Tuning a minibinder against an RNA 2',3'-cyclic phosphodiesterase

The target is an archaeal RNA 2',3'-cyclic phosphodiesterase: MRCFIAVDVDDKHIIEKIKEVQSHLNVEGVKLVEPENIHLTLKFLGNIPEERVKYIVEELDTISFKKFSFRIHGVGAFPNVNRPRVVWLGIKEGAEKLIELQEIVENCMKRIGFKPEPKKFHPHITLLRVKKFNPVLQRRIRDVCKVEIGSFNVNCIRLKKSVLTPKGPIYSTLYEKPLEE

The starting binder is: MTVEDLKREIRRMLREVEAGDRAAALRTAFRAFDIVNALDDSDDGEVRIAQAQFQEEFEHRVLNSMQ

Here is the predicted structure of the unmutated complex.
């Protein structure tokens, strides 16, 4: 099964603001991330045997990390705004807490045989993927490049299962690890 | 361009990521993006699943470590 560890962006107020930005960016050739799929990935585990899930849960259960918030602000694009392939929301205040948490998750997964990523973690929230080039999208991104979404409260991290379908990925939660007060 | 071409580029990208060769992985990802675009008109479920697989692998293994 395909698994990843994430923060689900499941605040109704935040999601409504994200959908407004997505609506502005919804030109021919893009595929919006469904509202129920909006998340920030901490660690992708890939395709793993089902029997490994219990070891992942045991490691996640050892985590002791206080609740925090992060500010969602700005829009970026890969590789750049001129020829975007993926468009994402950036993280400002609280990004250092996400980086700390990601390092802890990385170390937990390393202990049970998952290779750590060799490169710097880039916290972001994917808004859409580009299927066909559309020059209008560049201007639309620039219109919202400094958008303020707001602060999201992180109360837990989740072990997610991804099932790939012709209509896109379907996510479900295998385990929820609460953060501390 | 075929679904097998896309699957081959996905496997190559993953090998290049594993080897720590980011420049090669990015070149392979851009070839895969071109194949995804070339296959966009297909109604084939296998094509659509391979496209979704590429996007998920790219975002998590290449995009998450942008710098």
């Amino acid at each position: 099964m395909r698994c990843f560890i994430a923060v689900d962006v499941d605040d109704k107020h935040i999601i409504e603001k994200i959908k407004e930005v997505q609506s502005h960016l919804n030109v021919e050739g893009v595929k919006l991330v469904e509202p129920e799929n909006i998340h920030l990935t901490l660690k992708f585990l890939g395709n793993i045997p089902e029997e490994r899930v219990k070891y992942i849960v045991e490691e996640l259960d050892t985590i002791s990390f206080k609740k925090f918030s992060f500010r969602i602000h700005g829009v970026g694009a890969f590789p750049n705004v001129n020829r975007p392939r993926v468009v994402w929301l950036g993280i400002k205040e609280g990004a250092e807490k996400l980086i700390e948490l990601q390092e802890i998750v990385e170390n937990c997964m390393k202990r049970i045989g998952f290779k750590p990523e060799p490169k710097k973690f880039h916290p972001h929230i994917t808004l859409l993927r580009v299927k066909k080039f559309n020059p209008v999208l560049q201007r639309r991104i620039r219109d919202v490049c400094k958008v303020e979404i707001g602060s999201f409260n992180v109360n837990c991290i989740r072990l997610k299962k991804s099932v790939l379908t012709p209509k896109g990925p379907i996510y479900s939660t295998l385990y929820e690890k609460p953060l501390e007060e | 361009m075929t679904v097998e071409d896309l699957k081959r580029e996905i496997r190559r990208m993953l090998r290049e990521v594993e080897a720590g060769d980011r420049a090669a992985a990015l070149r392979t990802a851009f070839r895969a993006f071109d194949i995804v675009n070339a296959l966009d008109d297909s109604d084939d479920g296998e094509v659509r699943i391979a496209q979704a697989q590429f996007q998920e692998e790219f975002e998590h293994r290449v995009l998450n470590s942008m710098q």

Every structure and outcome here is a model's prediction rather than an experimental measurement.

Leu63, on the binder's third helix, rests against the target's Phe78, Val86 and His124. How does isoleucine in place of Leu63 affect recognition?

Result: Predicted recognition suffers. Ile63 loses His124, and binder Asn64 loses its backbone hydrogen bond to target His122. Branching nearer the backbone probably fits poorly, so leucine stays.

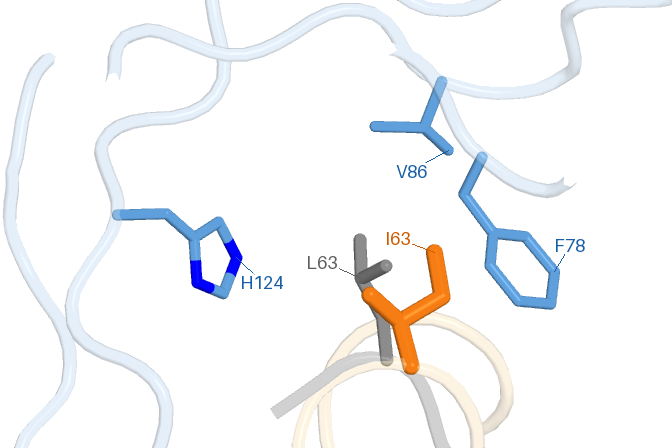
Isoleucine (orange) in place of Leu63 (gray), with target Phe78, Val86 and His124 (blue). Throughout, dashed lines are the polar contacts of just the one model drawn; the text follows the consensus of the predictions, so the two can differ.

Binder His60 hydrogen-bonds to target Thr41 and, like neighbouring Arg61, touches target Phe44. Do leucine in place of His60 and tryptophan in place of Arg61 tighten binding?

Result: No; predicted binding is far weaker, and both are dropped. The binder cannot be placed reliably, so contacts offer no explanation.

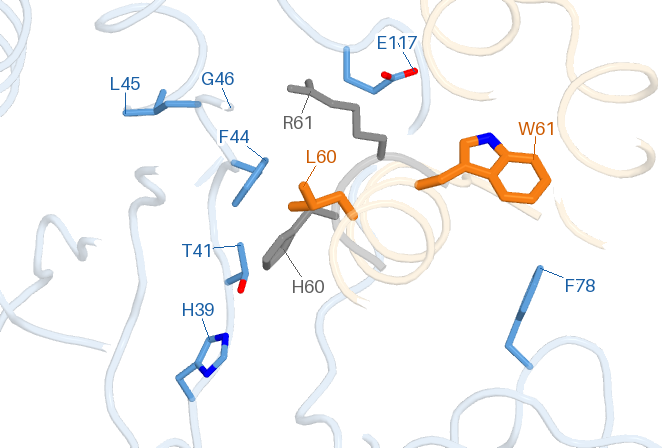
Leucine and tryptophan in place of His60 and Arg61, with target Thr41 and Phe44.

Binder Ala52, on the same helix, only grazes target Leu164 and Thr165. Which binds more tightly, the starting design or one with methionine in place of Ala52?

Result: The methionine variant, by prediction, and it becomes the best design so far. Met52 reaches target Arg129 and Pro169, probably filling space that alanine leaves empty.

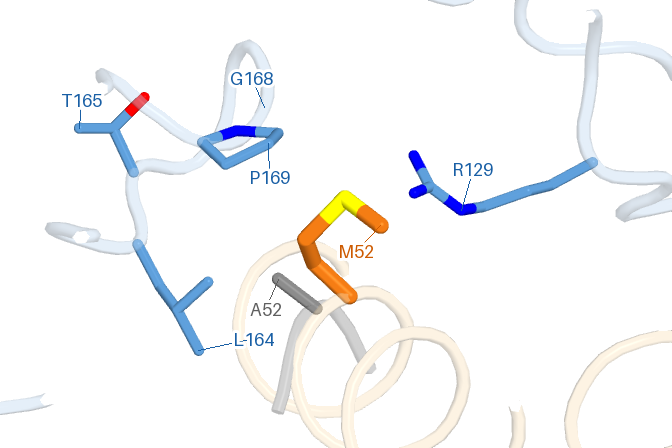
Methionine in place of Ala52, with target Arg129, Leu164, Thr165 and Pro169.

One turn earlier, binder Arg48 leans on target Pro166. Gain, loss or no change from tyrosine in place of Arg48?

Result: A large predicted loss, so arginine stays. Tyrosine keeps Pro166 and adds target Lys131, but the binder's second helix loses contacts, suggesting that the rigid ring shifts how the binder sits.

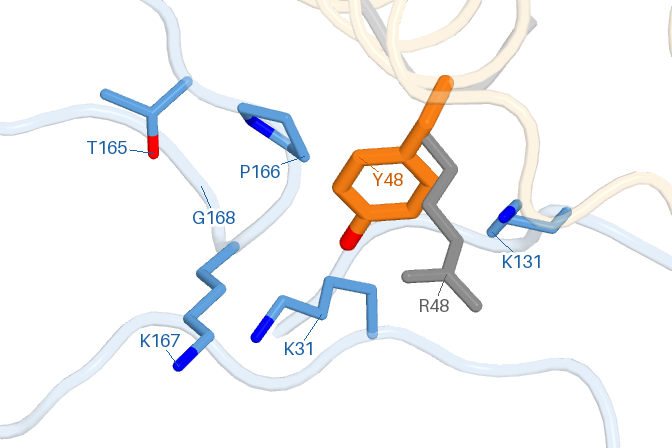
Tyrosine in place of Arg48, with target Lys131 and Pro166.

Binder Gln53 touches target Leu164, while His60 now nestles against target Phe4, Thr41 and Phe44. Do phenylalanine in place of Gln53 and valine in place of His60 raise, lower or preserve binding?

Result: They lower predicted binding sharply and are dropped. Phe53 adds target Arg2, but Val60 retains only Phe44. Valine may be too short, though this step cannot separate the mutations.

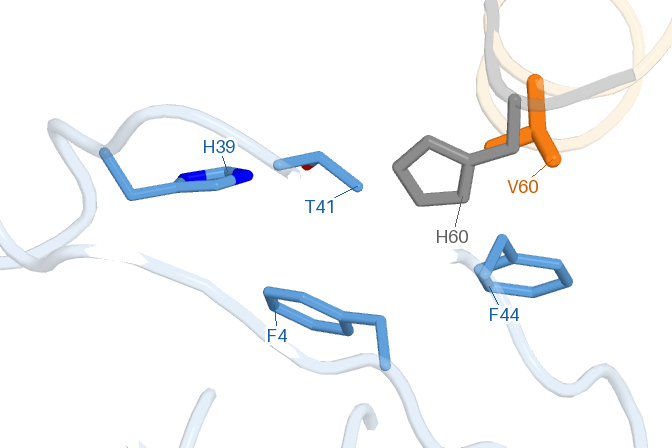
Valine in place of His60, with target Phe4, Thr41 and Phe44.

On the binder's second helix, Phe30 covers target Phe78 and Pro79. What does tryptophan in place of Phe30 do to recognition?

Result: Modelled recognition suffers, so phenylalanine stays. The larger ring keeps Pro79 but trades Phe78 for target Arg85, probably sacrificing useful aromatic packing.

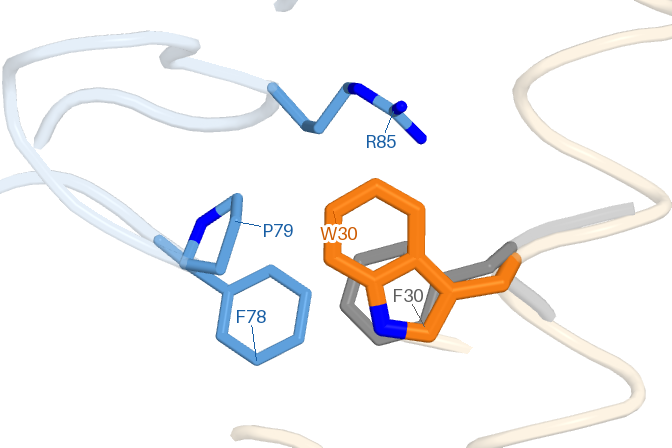
Tryptophan in place of Phe30, with target Phe78, Pro79 and Arg85.

Binder Gln55, midway along the third helix, lies against target Arg129. Does a variant with glutamate in place of Gln55 bind more tightly than the best design so far?

Result: No; computed binding is weaker, and glutamine stays. Glu55 forms a salt bridge with target Lys131, but binder Val36 and Asp41 lose that lysine. The new charge may simply compete for an existing partner.

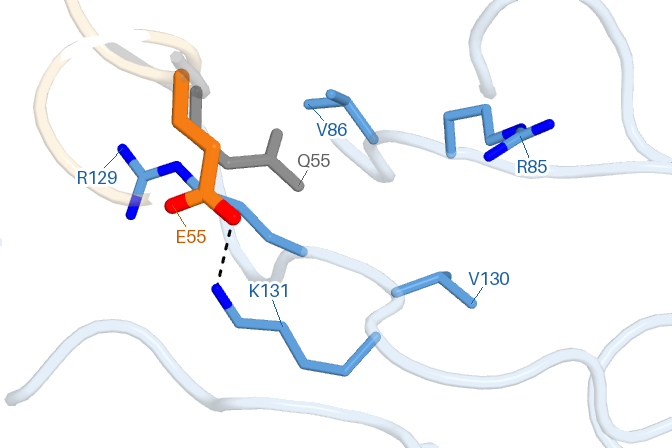
Glutamate in place of Gln55, with target Arg129 and Lys131.

Binder Gln53 contacts only target Leu164. Which binds more tightly, the best design so far or one with glutamate in place of Gln53?

Result: Neither; the predictions look equivalent, and glutamine stays. The similarly shaped glutamate still touches Leu164, suggesting that charge matters little here.

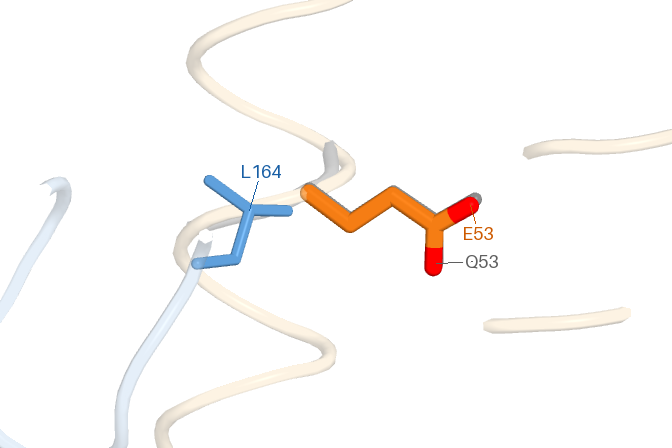
Glutamate in place of Gln53, with target Leu164.

Ending the binder's third helix, Ser65 hydrogen-bonds to target Glu117 and touches Lys119. Gain, loss or no change from glutamine in place of Ser65?

Result: Essentially no predicted change, so serine stays. Glutamine keeps only the packing against Glu117, hinting that the hydrogen bond is dispensable.

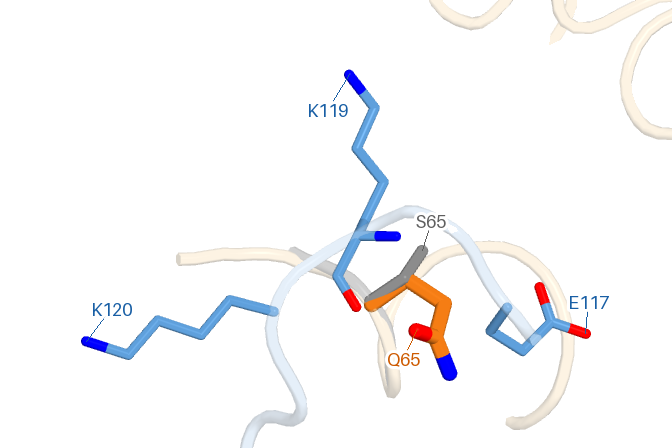
Glutamine in place of Ser65, with target Glu117 and Lys119.

Binder Glu57 and Glu59 form salt bridges with target Arg2 and Arg129 respectively, and Glu59 also contacts target Val86 and Thr126. Does glutamine in place of both raise, lower or preserve binding?

Result: It lowers predicted binding, so both glutamates stay. Gln57 scarcely reaches the target, while Gln59 hydrogen-bonds to target His124, Thr126 and Arg129. Neutral bonds apparently cannot make up for the two lost charge pairs.

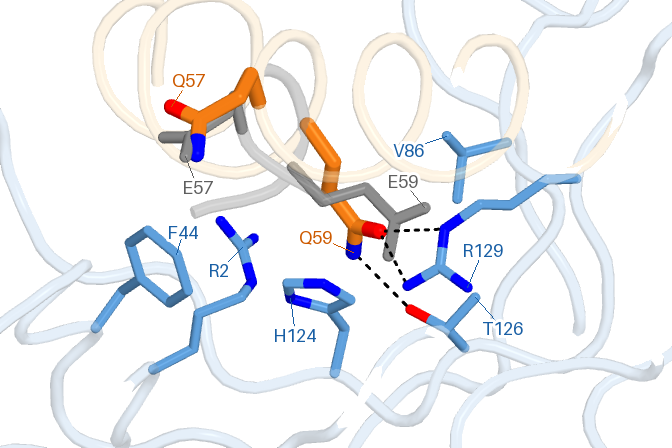
Glutamines in place of Glu57 and Glu59, with target Arg2, Thr126 and Arg129.

Binder Gln55 still rests on target Arg129. How does tyrosine in place of Gln55 affect recognition?

Result: Predicted recognition improves, and the mutation is carried forward. Tyr55 keeps Arg129, adds target Val86 and hydrogen-bonds to the backbone of target Val130. An uncharged ring with a polar tip seems to suit this mixed surface.

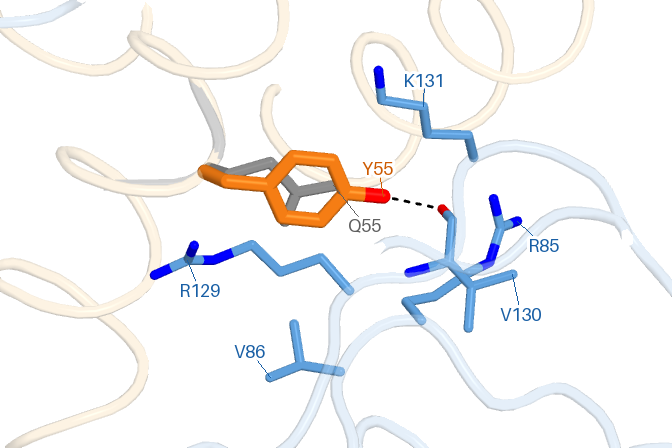
Tyrosine in place of Gln55, with target Val86, Arg129 and Val130.

Binder Phe30 remains against target Phe78 and Pro79. Does histidine in place of Phe30 tighten binding?

Result: No, predicted binding is essentially unchanged, and phenylalanine stays. Histidine keeps both contacts and hydrogen-bonds to target Arg85, a gain perhaps offset by packing lost elsewhere.

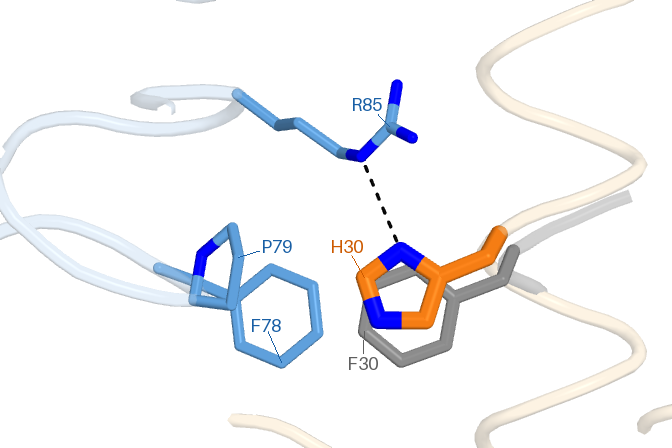
Histidine in place of Phe30, with target Phe78, Pro79 and Arg85.

Early in the third helix, binder Ile49 meets target Thr165 and Pro166. Which binds more tightly, the best design so far or one with aspartate in place of Ile49?

Result: The best design so far, by a wide predicted margin. Asp49 abandons both partners for target Leu164. A short, charged side chain probably suits this largely nonpolar patch poorly.

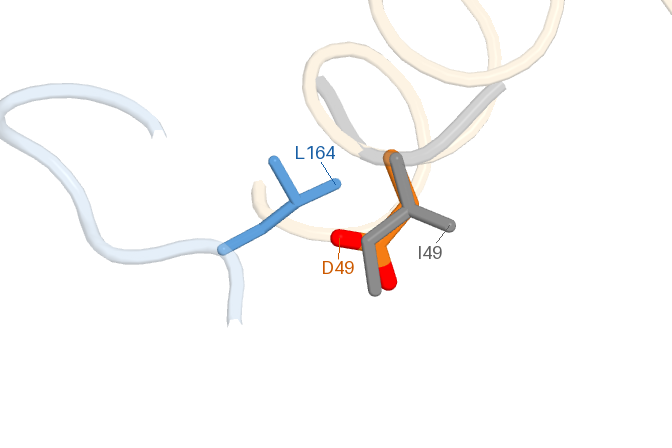
Aspartate in place of Ile49, with target Leu164 and the old binder overlaid on the new pose.

Binder Asp34, on the second helix, forms a salt bridge with target Arg85, and Ser65 hydrogen-bonds to target Glu117. Gain, loss or no change from tyrosine in place of both Asp34 and Ser65?

Result: A predicted gain, and both are carried forward. Tyr34 makes no lasting contact, while Tyr65 spreads across target Glu117, Lys119 and Phe121. That packing may explain the gain, but neither mutation is tested alone.

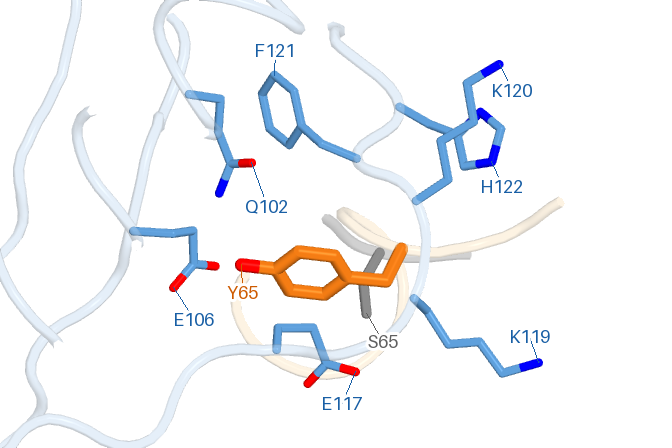
Tyrosine in place of Ser65, with target Glu117, Lys119 and Phe121.

Binder Asn37 hydrogen-bonds to a target loop at Lys132 and Phe133, while Glu57 pairs with target Arg2. Do tyrosine in place of Asn37 and aspartate in place of Glu57 raise, lower or preserve binding?

Result: They preserve predicted binding and are not adopted. Asp57 keeps the salt bridge. Tyr37 swaps hydrogen bonds for packing against target Arg85, Val130, Lys131 and Lys132, possibly an even trade.

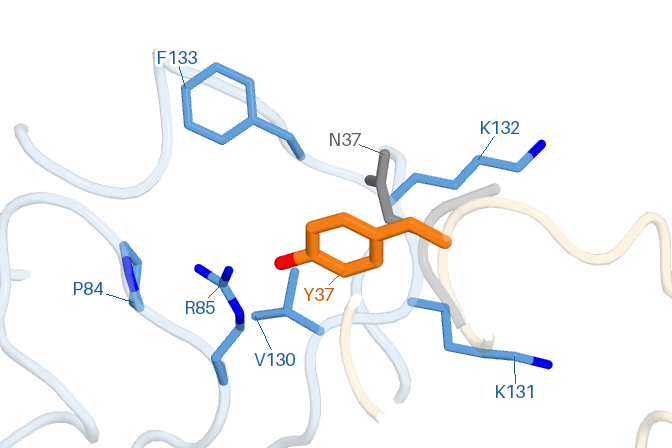
Tyrosine in place of Asn37, with target Arg85, Lys131, Lys132 and Phe133.

Binder Gln53 touches target Leu164, and Tyr65 covers target Glu117, Lys119 and Phe121. What does glutamate in place of both Gln53 and Tyr65 do to recognition?

Result: Modelled recognition suffers, and both are dropped. Glu53 keeps Leu164, but Glu65 loses Phe121 and sits near the like-charged Glu117. Since Glu53 alone is neutral in an earlier step, Glu65 is the likelier cause.

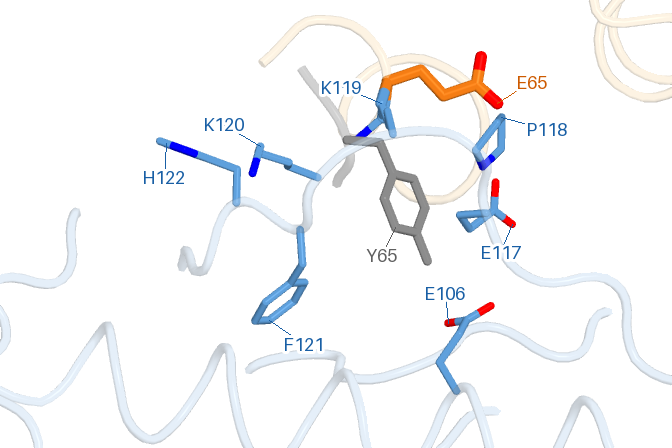
Glutamate in place of Tyr65, with target Glu117, Lys119 and Phe121.

Does glutamate in place of Tyr65 alone, removing the binder's ring from those same three target residues, tighten binding?

Result: No; predicted binding is weaker, so tyrosine stays. Glu65 merely brushes target Lys120, and binder Arg22 loses its salt bridge to target Glu117. Lost packing and charge repulsion may both contribute.

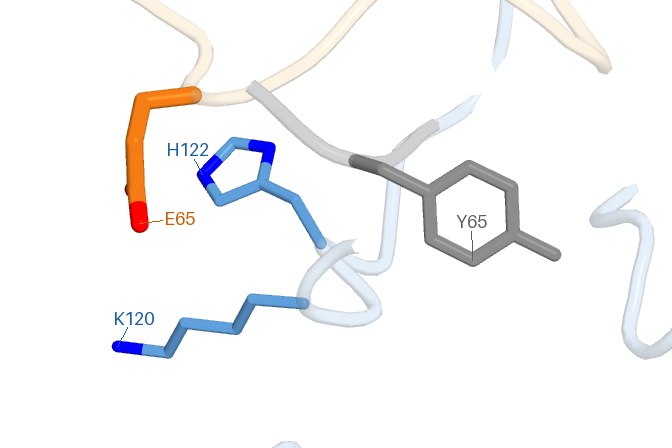
Glutamate in place of Tyr65, with target Lys120 and His122 and the old binder overlaid on the new pose.

The best design overall carries Tyr34, Met52, Tyr55 and Tyr65, has a confidently modelled interface, and is predicted to bind far better than the start: MTVEDLKREIRRMLREVEAGDRAAALRTAFRAFYIVNALDDSDDGEVRIAQMQFYEEFEHRVLNYMQ

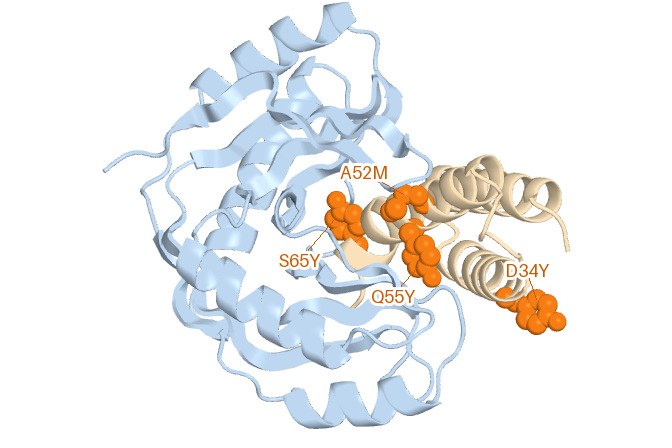
The final complex, with the target pale blue, the binder pale orange and the mutated side chains as orange spheres.

The predictions favor a binder whose third helix carries most of the interface. Its nonpolar Ile49 and Met52 cover the target from Thr165 to Pro169, and its Leu63 meets target Phe78, Val86 and His124. Rings with polar groups suit three sites: binder Tyr55 by target Val86 and Arg129, binder His60 by target Thr41 and Phe44, and binder Tyr65 by target Phe121, although the evidence for His60 and partly for Tyr65 comes from paired mutations. Acids at binder positions 57 and 59 complement target Arg2 and Arg129. On the second helix, position 30 takes phenylalanine or histidine against target Phe78.

In the binder, the predictions argue against tryptophan at 30, tyrosine at 48, isoleucine at 63, negative charge at 49, 55 or 65, and neutralizing 57 and 59 together. They favor new contacts that leave most existing ones in place.